# Tuning a minibinder against a Lachnospiraceae plasmid recombination protein

The surface this binder covers, on a plasmid recombination protein from Lachnospiraceae, is mostly helical. Greasy side chains lie among charged and polar ones, bordered by a strand near the start of the target chain and a few residues from its far end.

Target sequence: MITVTFHISCKKHSLTKTRDVVSVSKHNLRLFQSEEYNEEMIEVEVGSEVNVLDDVKEIYEREFSEALAEYNKGKRSDRQIPDYLEYVSESKKNDVATEVILQVGDKEFWADKTREQWNAMKPLLRDQLEYVKEIVPEFKIASAVTHLDEDSPHMHVVGVPVATGYKRGLSKQVAKTKVFDQERLEKYKI

The binder has 64 residues in three helices and starts as: SEEVKEEFLSLYRQILEARKRGDAEEANRLFSEMAQVILDAWDSEDEEEVRQMVEGLKAQEELR

Co-folded model of the target and the binder:
């Protein structure tokens, strides 16, 4: 019996700088592949069809602006953080964003499947996206793009992992490893 | 066919229950089985019908 496996994985390669988000935006949205039919093999579920970095910036404004204002209050201008996204990108302590891959099966399984069978995975990938929101609510999703080609059906999910409760710095901060901690990874098989 | 749709909805209901009790291993196993049911029998259905079944069942379970 051939078995299809759904897998949620936290990508190991870092989105440490804003330029890394620009690069992943171009890859996930296939912006450099206009001559290939592969552009018809993607579907944007969440976010912009043209610029994932703008979606990430919108999340940073929404999630961190209040904490940033509190942090800056009463500080000399040389101790203030004028732009938290740029601060994170330059500091290299934390990745500015995180990519999660939702995937169905592997290359060998999908090698003999029809276009209709590939397309049938779209609503299942959407359901898994909603499940990610349920199990990791601190992961604020900026972009979700389904790819129905390459090795297997998969969805690229780019988000901002927002941690709270800090005593130093902003009271909320981007923190991949605090949001995707070992306990959560083991519990949900991420 | 109606039998395939019933099997899909039965599996999806079980997935939702496994997620609620925190049994991610069982939820993932059932999800793979549901995907296989679709692949084996989905010769005349499209993505919109699968989406409508999923959304309808979620709404139904929330009312229980």
């Amino acid at each position: 019996m051939i078995t299809v496996t759904f897998h949620i994985s936290c990508k190991k390669h870092s989105l440490t700088k804003t330029r890394d988000v620009v690069s992943v935006s171009k890859h996930n949205l296939r912006l450099f592949q206009s001559e290939e039919y592969n552009e018809e093999m993607i579907e944007v579920e969440v976010g912009s069809e043209v610029n994932v970095l703008d979606d990430v910036k919108e999340i940073y404004e929404r999630e961190f602006s209040e904490a940033l204002a509190e942090y800056n209050k009463g500080k000399r201008s040389d101790r203030q953080i004028p732009d938290y996204l740029e601060y994170v990108s330059e500091s290299k302590k934390n990745d500015v964003a995180t990519e999660v891959i939702l995937q169905v099966g592997d290359k060998e399984f999908w090698a003999d499947k029809t276009r209709e069978q590939w397309n049938a995975m779209k609503p299942l990938l959407r359901d898994q996206l909603e499940y990610v929101k349920e199990i990791v609510p601190e992961f604020k999703i900026a972009s979700a793009v389904t790819h129905l080609d390459e090795d297997s059906p998969h969805m690229h999910v780019v988000g901002v992992p927002v941690a709270t409760g800090y005593k130093r710095g902003l009271s909320k901060q981007v923190a991949k490893t605090k949001v995707f901690d070992q306990e959560r990874l083991e519990k949900y098989k991420i | 066919s109606e039998e395939v749709k019933e099997e899909f909805l039965s599996l999806y209901r079980q997935i939702l229950e496994a997620r609620k009790r925190g049994d991610a291993e069982e939820a993932n196993r059932l999800f793979s089985e549901m995907a296989q049911v679709i692949l084996d029998a989905w010769d005349s259905e499209d993505e919109e019908e699968v989406r409508q079944m999923v959304e309808g069942l979620k709404a139904q379970e929330e009312l229980r």

Every structure and binding outcome here comes from computation rather than measurement. Each step mutates the current lead, meaning the best design so far, and is compared with it.

## Step 1: Phe31→Lys/Ser32→Gly

Does this variant retain, exceed or fall short of the starting design's binding?

Result: It is predicted to fall short.

On binder helix 2, Phe31 rests against target Phe6, Leu124, Asp127 and Gln128. Lysine keeps those neighbours and adds hydrogen bonds and a salt bridge to Asp127. Glycine, however, gives up Ser32's hydrogen bond to the target's Val4 backbone. The new polar contacts apparently do not offset the pair's costs.

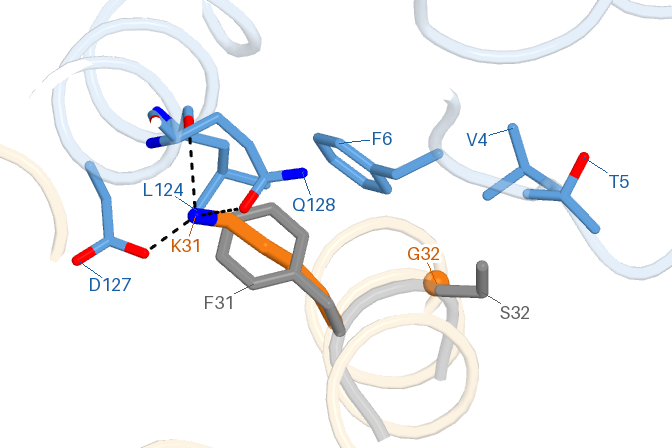
Phe31→Lys/Ser32→Gly near target Val4, Leu124 and Asp127, with old side chains gray, new ones orange and target residues blue. Each close-up shows one of several predicted models, with close polar atoms joined by dashes; the text counts only contacts that most of the models share.

## Step 2: Arg19→Leu/Leu39→Phe

Does this pair improve binding?

Result: No, predicted binding gets far worse.

Arg19, on binder helix 1, forms a salt bridge with target Asp127, while Leu39, on helix 2, nestles among target Phe109, Trp110, Gln117 and Met121. The variant cannot be placed reliably on the target. Lost charge pairing or a poorly fitting ring could be responsible.

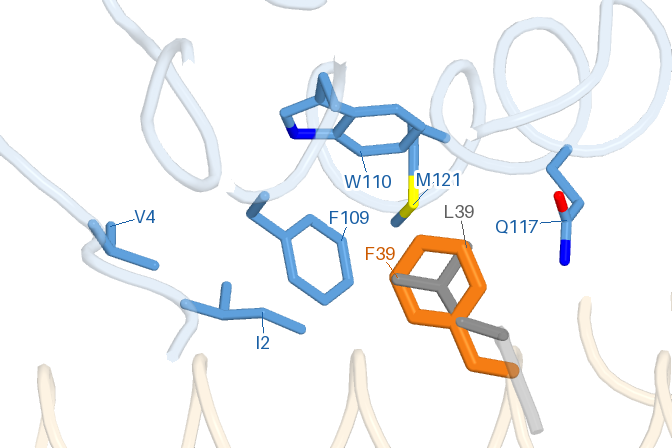
Leu39→Phe among target Phe109, Trp110, Gln117 and Met121.

## Step 3: Phe31→Lys/Leu39→Val/Trp42→Leu

Consider these three helix 2 mutations. Do they raise, lower or preserve binding?

Result: They lower it in the model.

Lys31 again pairs with target Asp127, and Leu42 meets target Glu116 and Gln117. But the shorter Val39 loses target Trp110 and Met121, and binder Tyr12 lets go of Asp127. Valine may be too small for that hydrophobic patch.

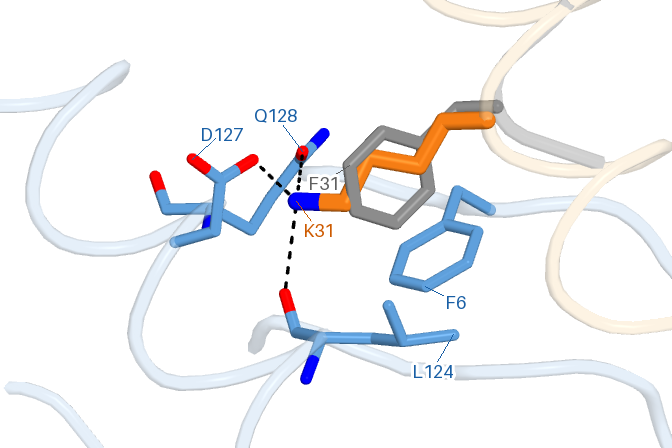
Phe31→Lys beside target Phe6, Leu124, Asp127 and Gln128.

## Step 4: Phe31→Ser/Ser32→Ala/Val37→Ile

Would I regret ordering this variant?

Result: Not really; predicted binding is about the same.

Ser31 gives up the ring's contacts but touches target Val4 and hydrogen-bonds to Gln128. Ala32 trades a hydrogen bond for contact with target Ile2 and Thr3, and binder position 37 has no lasting contact either way. Gains and losses seem to cancel, and the starting design stays.

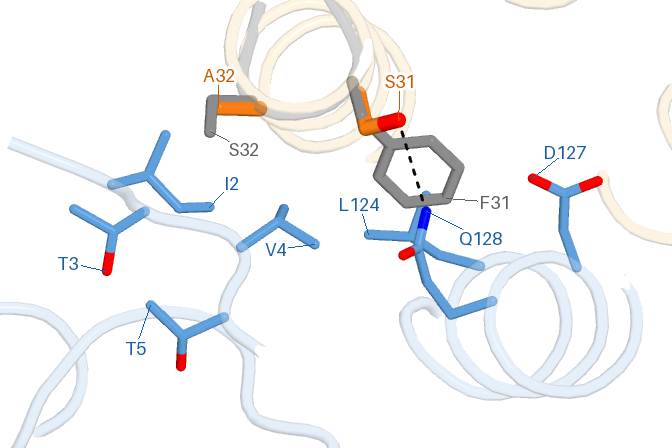
Phe31→Ser/Ser32→Ala near target Ile2, Thr3, Val4 and Gln128.

## Step 5: Ala24→Val/Met34→Phe

Would these larger helix 2 side chains help or hurt?

Result: Neither, really, according to the prediction.

Val24 leans on target Tyr188 just as alanine does. Phe34 sits against target Leu124, which methionine only grazes, while binder Leu39 loses its backbone hydrogen bond to target Gln117. Neither mutation is kept.

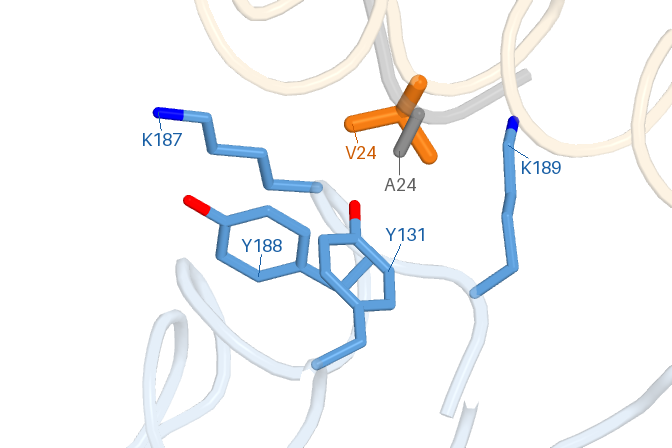
Ala24→Val near target Tyr131 and Tyr188.

## Step 6: Arg19→Val/Ala24→Lys/Glu25→Arg

In which direction does this trio push binding?

Result: Sharply downward, in the model.

No dependable binding arrangement emerges. Valine cannot reproduce Arg19's bonds to target Asp127 and Gln128, and the other two mutations put positive charge near target Lys187 and Lys189. Either effect might contribute.

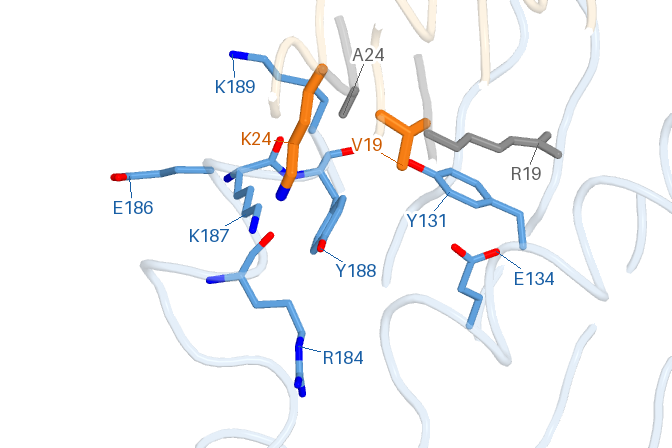
Arg19→Val/Ala24→Lys laid onto the earlier design's pose, near target Tyr131, Lys187, Tyr188 and Lys189.

## Step 7: Ala24→Glu/Phe31→Trp/Lys58→His

Does this variant match, beat or trail the current lead?

Result: It roughly matches its predicted binding.

Glu24 keeps target Tyr188 and adds a hydrogen bond to Tyr131. Trp31 reaches target Val4 and Val104 and hydrogen-bonds to Asp127, while His58, on helix 3, only skims the surface. The added contacts bring no clear benefit, so the current lead is unchanged.

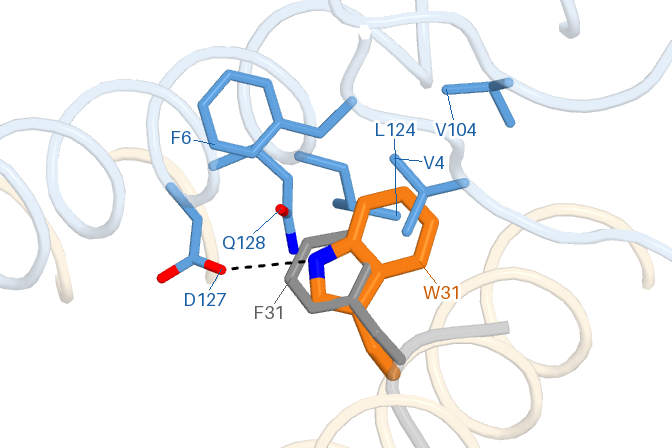
Phe31→Trp among target Val4, Val104, Leu124 and Asp127.

## Step 8: Phe31→Lys/Trp42→Leu

Does this pair improve binding?

Result: Yes, predicted binding improves, and this becomes the current lead.

Lysine's carbon chain lies against target Phe6 and Leu124, while its charged tip pairs with Asp127, a plausible fit for a partly greasy, partly polar site. Leu42 settles against target Gln117, whereas tryptophan only brushes Ala120. Neither mutation is tested alone, so they share the credit.

Step 3 differs from this design only by Leu39→Val, which singles out valine as the liability there.

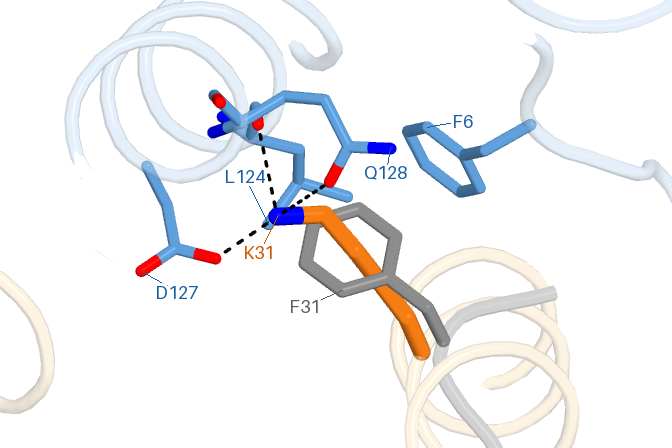
Phe31→Lys with target Phe6, Leu124, Asp127 and Gln128.

## Step 9: Leu39→Val/Val54→Tyr

Consider this pair on the new lead. Does it raise, lower or preserve binding?

Result: It lowers computed binding by a lot.

Val39 keeps target Phe109 and picks up Lys113, but loses its packing against Gln117 and Met121. On helix 3, Val54 touches target Pro123, whereas tyrosine finds no stable partner here. Step 3 makes Val39 a likely contributor.

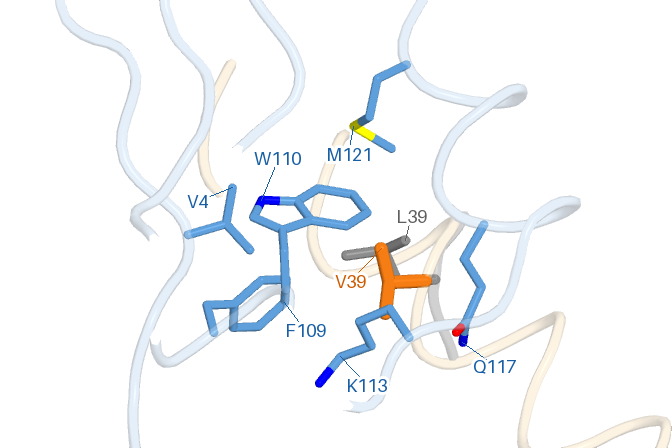
Leu39→Val among target Phe109, Lys113, Gln117 and Met121.

## Step 10: Leu39→Gln/Asp43→Ser/Lys58→Gln

Is this an order I'd regret?

Result: Probably; binding is predicted to be far worse.

The model finds no trustworthy placement. Gln39 brings a polar group to a largely hydrophobic patch, and Ser43 replaces an aspartate that hydrogen-bonds to target Gln117. Any relief from removing binder Lys58's charge near target Arg126 seems insufficient.

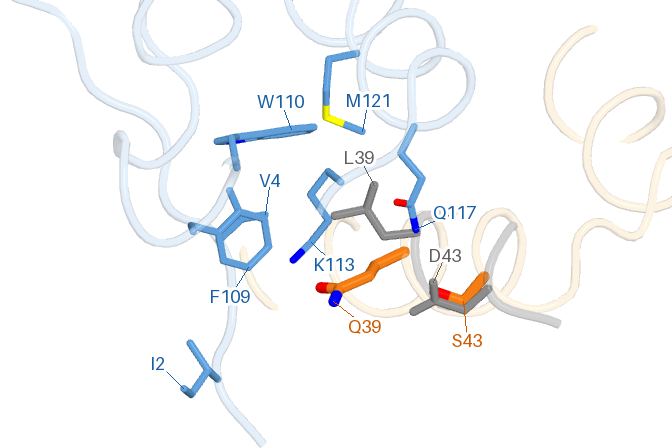
Leu39→Gln/Asp43→Ser laid onto the earlier design's pose, near target Phe109, Gln117 and Met121.

## Step 11: Arg19→Phe/Leu42→Gln

Would these mutations help or hurt the interaction?

Result: Hurt, and badly, by prediction.

Phenylalanine cannot replace Arg19's salt bridge to target Asp127, and glutamine removes the leucine resting on target Gln117. The complex is too uncertain to read new contacts. That has now happened with three different replacements of Arg19, suggesting it matters, although each comes with other mutations.

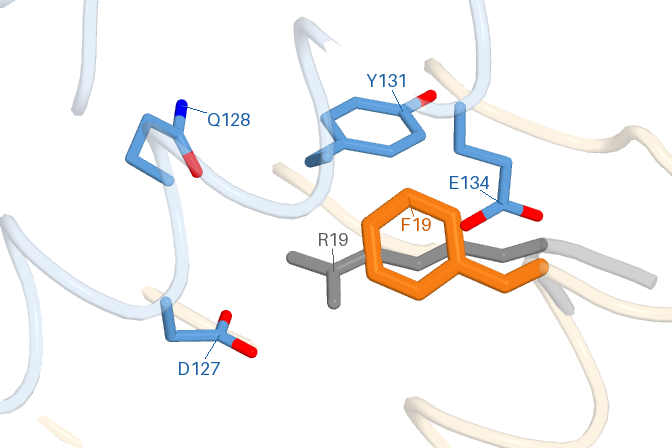
Arg19→Phe laid onto the earlier design's pose, beside target Asp127, Gln128 and Tyr131.

## Step 12: Ser32→Gly/Met34→Gln/Val54→Tyr

Which way do these mutations move binding?

Result: Upward in the prediction, and all three join the current lead.

Gly32 loses the hydrogen bond to target Val4, and Gln34 largely withdraws from target Leu124. Tyr54 exchanges contact with target Pro123 for a hydrogen bond to Glu116. Elsewhere, binder Tyr12, Arg19 and Leu39 regain contacts with target Asp127, Gln128 and Trp110, respectively.

The combination may let the binder seat itself better. Gly32 and Tyr54 each appear in an earlier losing variant, a reminder that a group's outcome is not a verdict on each member.

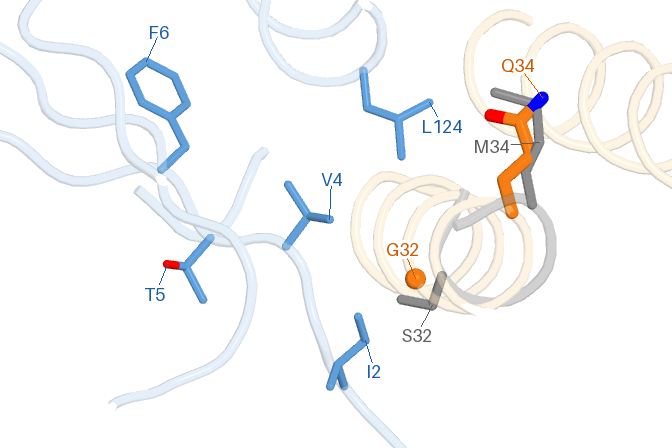
Ser32→Gly/Met34→Gln near target Ile2, Val4 and Leu124.

## Step 13: Ile38→Phe/Leu42→Asn/Leu57→Tyr

Does this variant retain, exceed or fall short of the current lead's binding?

Result: It is predicted to fall far short.

Ile38, on helix 2, lies against target Met121 and Leu124; phenylalanine meets Ala120 instead. Asn42 loses target Glu116 and Gln117, and Tyr57, on helix 3, loses target Pro123. The binder shifts, plausibly because three well-fitting side chains change together.

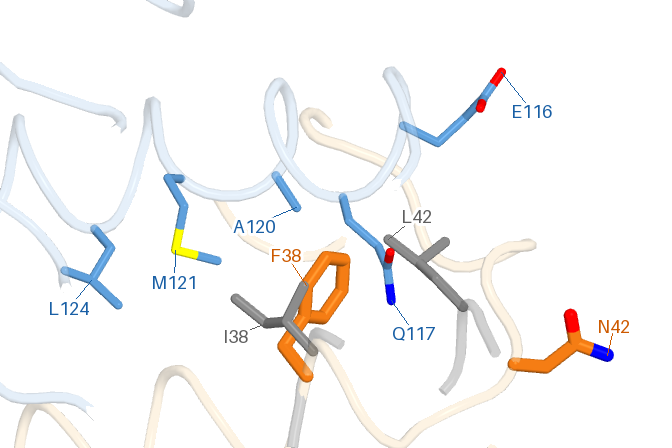
Ile38→Phe/Leu42→Asn near target Gln117, Ala120, Met121 and Leu124.

## Step 14: Glu47→Lys/Glu48→Ala

Does replacing these helix 3 glutamates improve binding?

Result: No, modelled binding gets worse.

Neither glutamate holds a steady contact with the target. Lys47 gains a salt bridge to target Glu116, while Ala48 stays clear. Meanwhile, binder Tyr12 and Ile38 lose packing against target Asp127 and Met121, respectively. Other contacts appear too, so the cause of the decline is unclear.

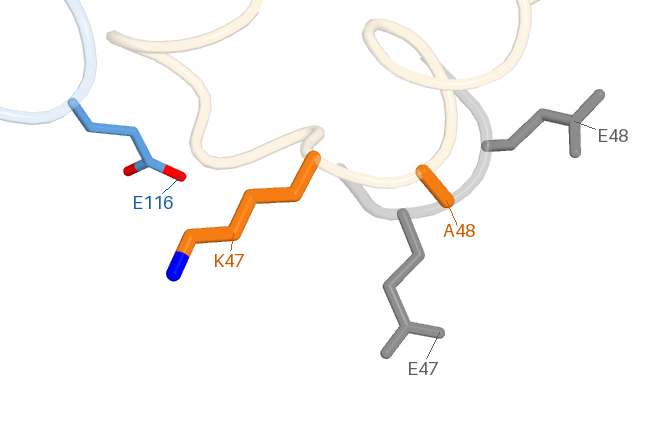
Glu47→Lys/Glu48→Ala near target Glu116, with the old binder laid onto the new pose.

## Step 15: Ala24→Gly/Ile38→Ser/Leu57→Ser

Consider these smaller residues. Do they raise, lower or preserve binding?

Result: They lower predicted binding steeply.

Gly24 swaps contact with target Tyr188 for a backbone hydrogen bond to Lys187. Ser38 hardly reaches target Met121, and Ser57 leaves target Pro123. The binder moves, and its Tyr12 and Arg19 lose their bonds to target Asp127. Hydrophobic packing may help keep those polar partners aligned.

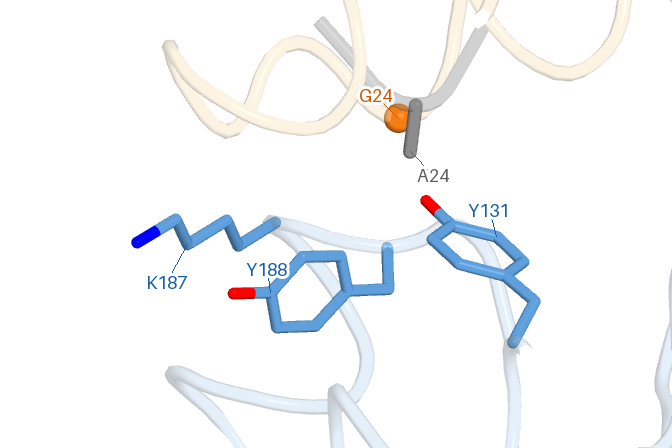
Ala24→Gly beside target Tyr131, Lys187 and Tyr188.

## Step 16: Phe8→Lys/Gly32→Ala/Leu42→Glu

Would I be sorry to have ordered this one?

Result: Probably; expected binding is much worse.

Lys8, on helix 1, loses a faint contact with target Leu124, and Ala32 touches as little as glycine does. Glu42 abandons target Glu116 and Gln117, perhaps repelled by the former's negative charge. The binder shifts, and its Leu39 and Asp43 lose their hydrogen bonds to Gln117.

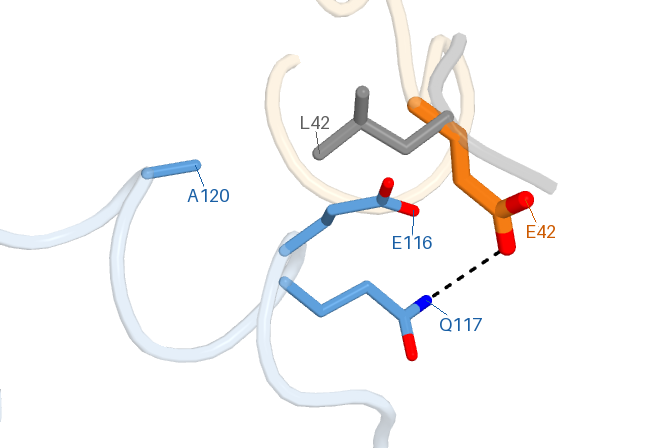
Leu42→Glu near target Glu116, Gln117 and Ala120.

## Step 17: Gly22→Glu/Ala24→Glu/Arg64→Phe

Would this trio help or hurt?

Result: It is predicted to hurt severely.

The variant has no convincing docked position. Phenylalanine cannot form the salt bridge that the binder's terminal Arg64 makes with target Asp127, and replacing Gly22 may strain a binder loop. Glu24 is tolerated in step 7's combination, making it a weaker suspect.

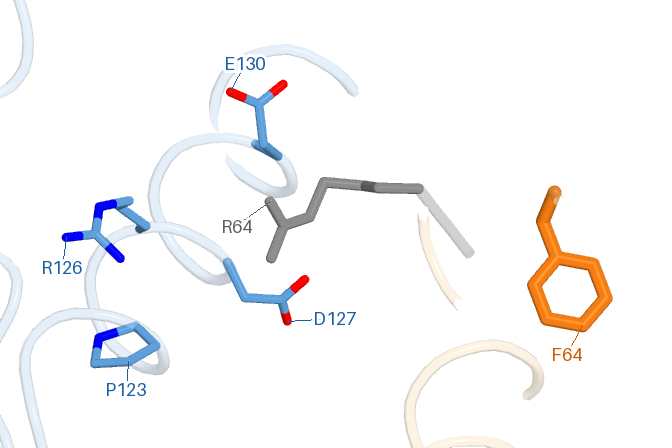
Arg64→Phe laid onto the earlier design's pose, near target Arg126, Asp127 and Glu130.

## What this target wants from a binder

The best design comes from step 12. It carries Phe31→Lys/Ser32→Gly/Met34→Gln/Trp42→Leu/Val54→Tyr and is predicted to bind far better than the start, with a confidently modelled interface.

Final sequence: SEEVKEEFLSLYRQILEARKRGDAEEANRLKGEQAQVILDALDSEDEEEVRQMYEGLKAQEELR

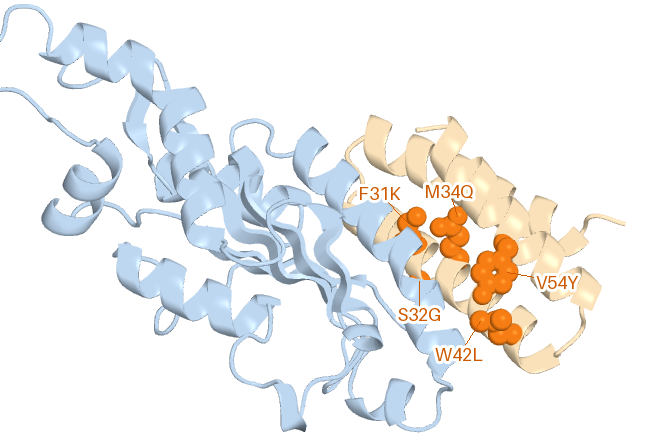
The final complex, with the target pale blue, the binder pale orange and side chains that differ from the start as orange spheres.

The predictions favor a hydrophobic ridge on binder helix 2: Ile38 against target Met121 and Leu124, Leu39 against target Phe109, Trp110 and Met121, and Leu42 against target Glu116 and Gln117. Binder Leu57 extends this packing to target Pro123. The case for leucine over valine at position 39 is the most direct; the rest is inferred from grouped mutations.

They also favor surrounding target Asp127 with positive charges and hydrogen-bond donors, supplied by binder Tyr12, Arg19, Lys31 and Arg64. Position 31 is adaptable, since serine and tryptophan both appear in neutral variants. Further polar links join binder Asp43, Tyr54 and Glu61 to target Gln117, Glu116 and Arg126, respectively.

The predictions argue against replacing binder Arg19 or Leu39, resizing Ile38 and Leu57, putting polar or acidic residues at position 42 and, more tentatively, removing Arg64. They favor keeping the hydrophobic ridge and the polar network intact together, since an extra salt bridge is no guarantee of a better design.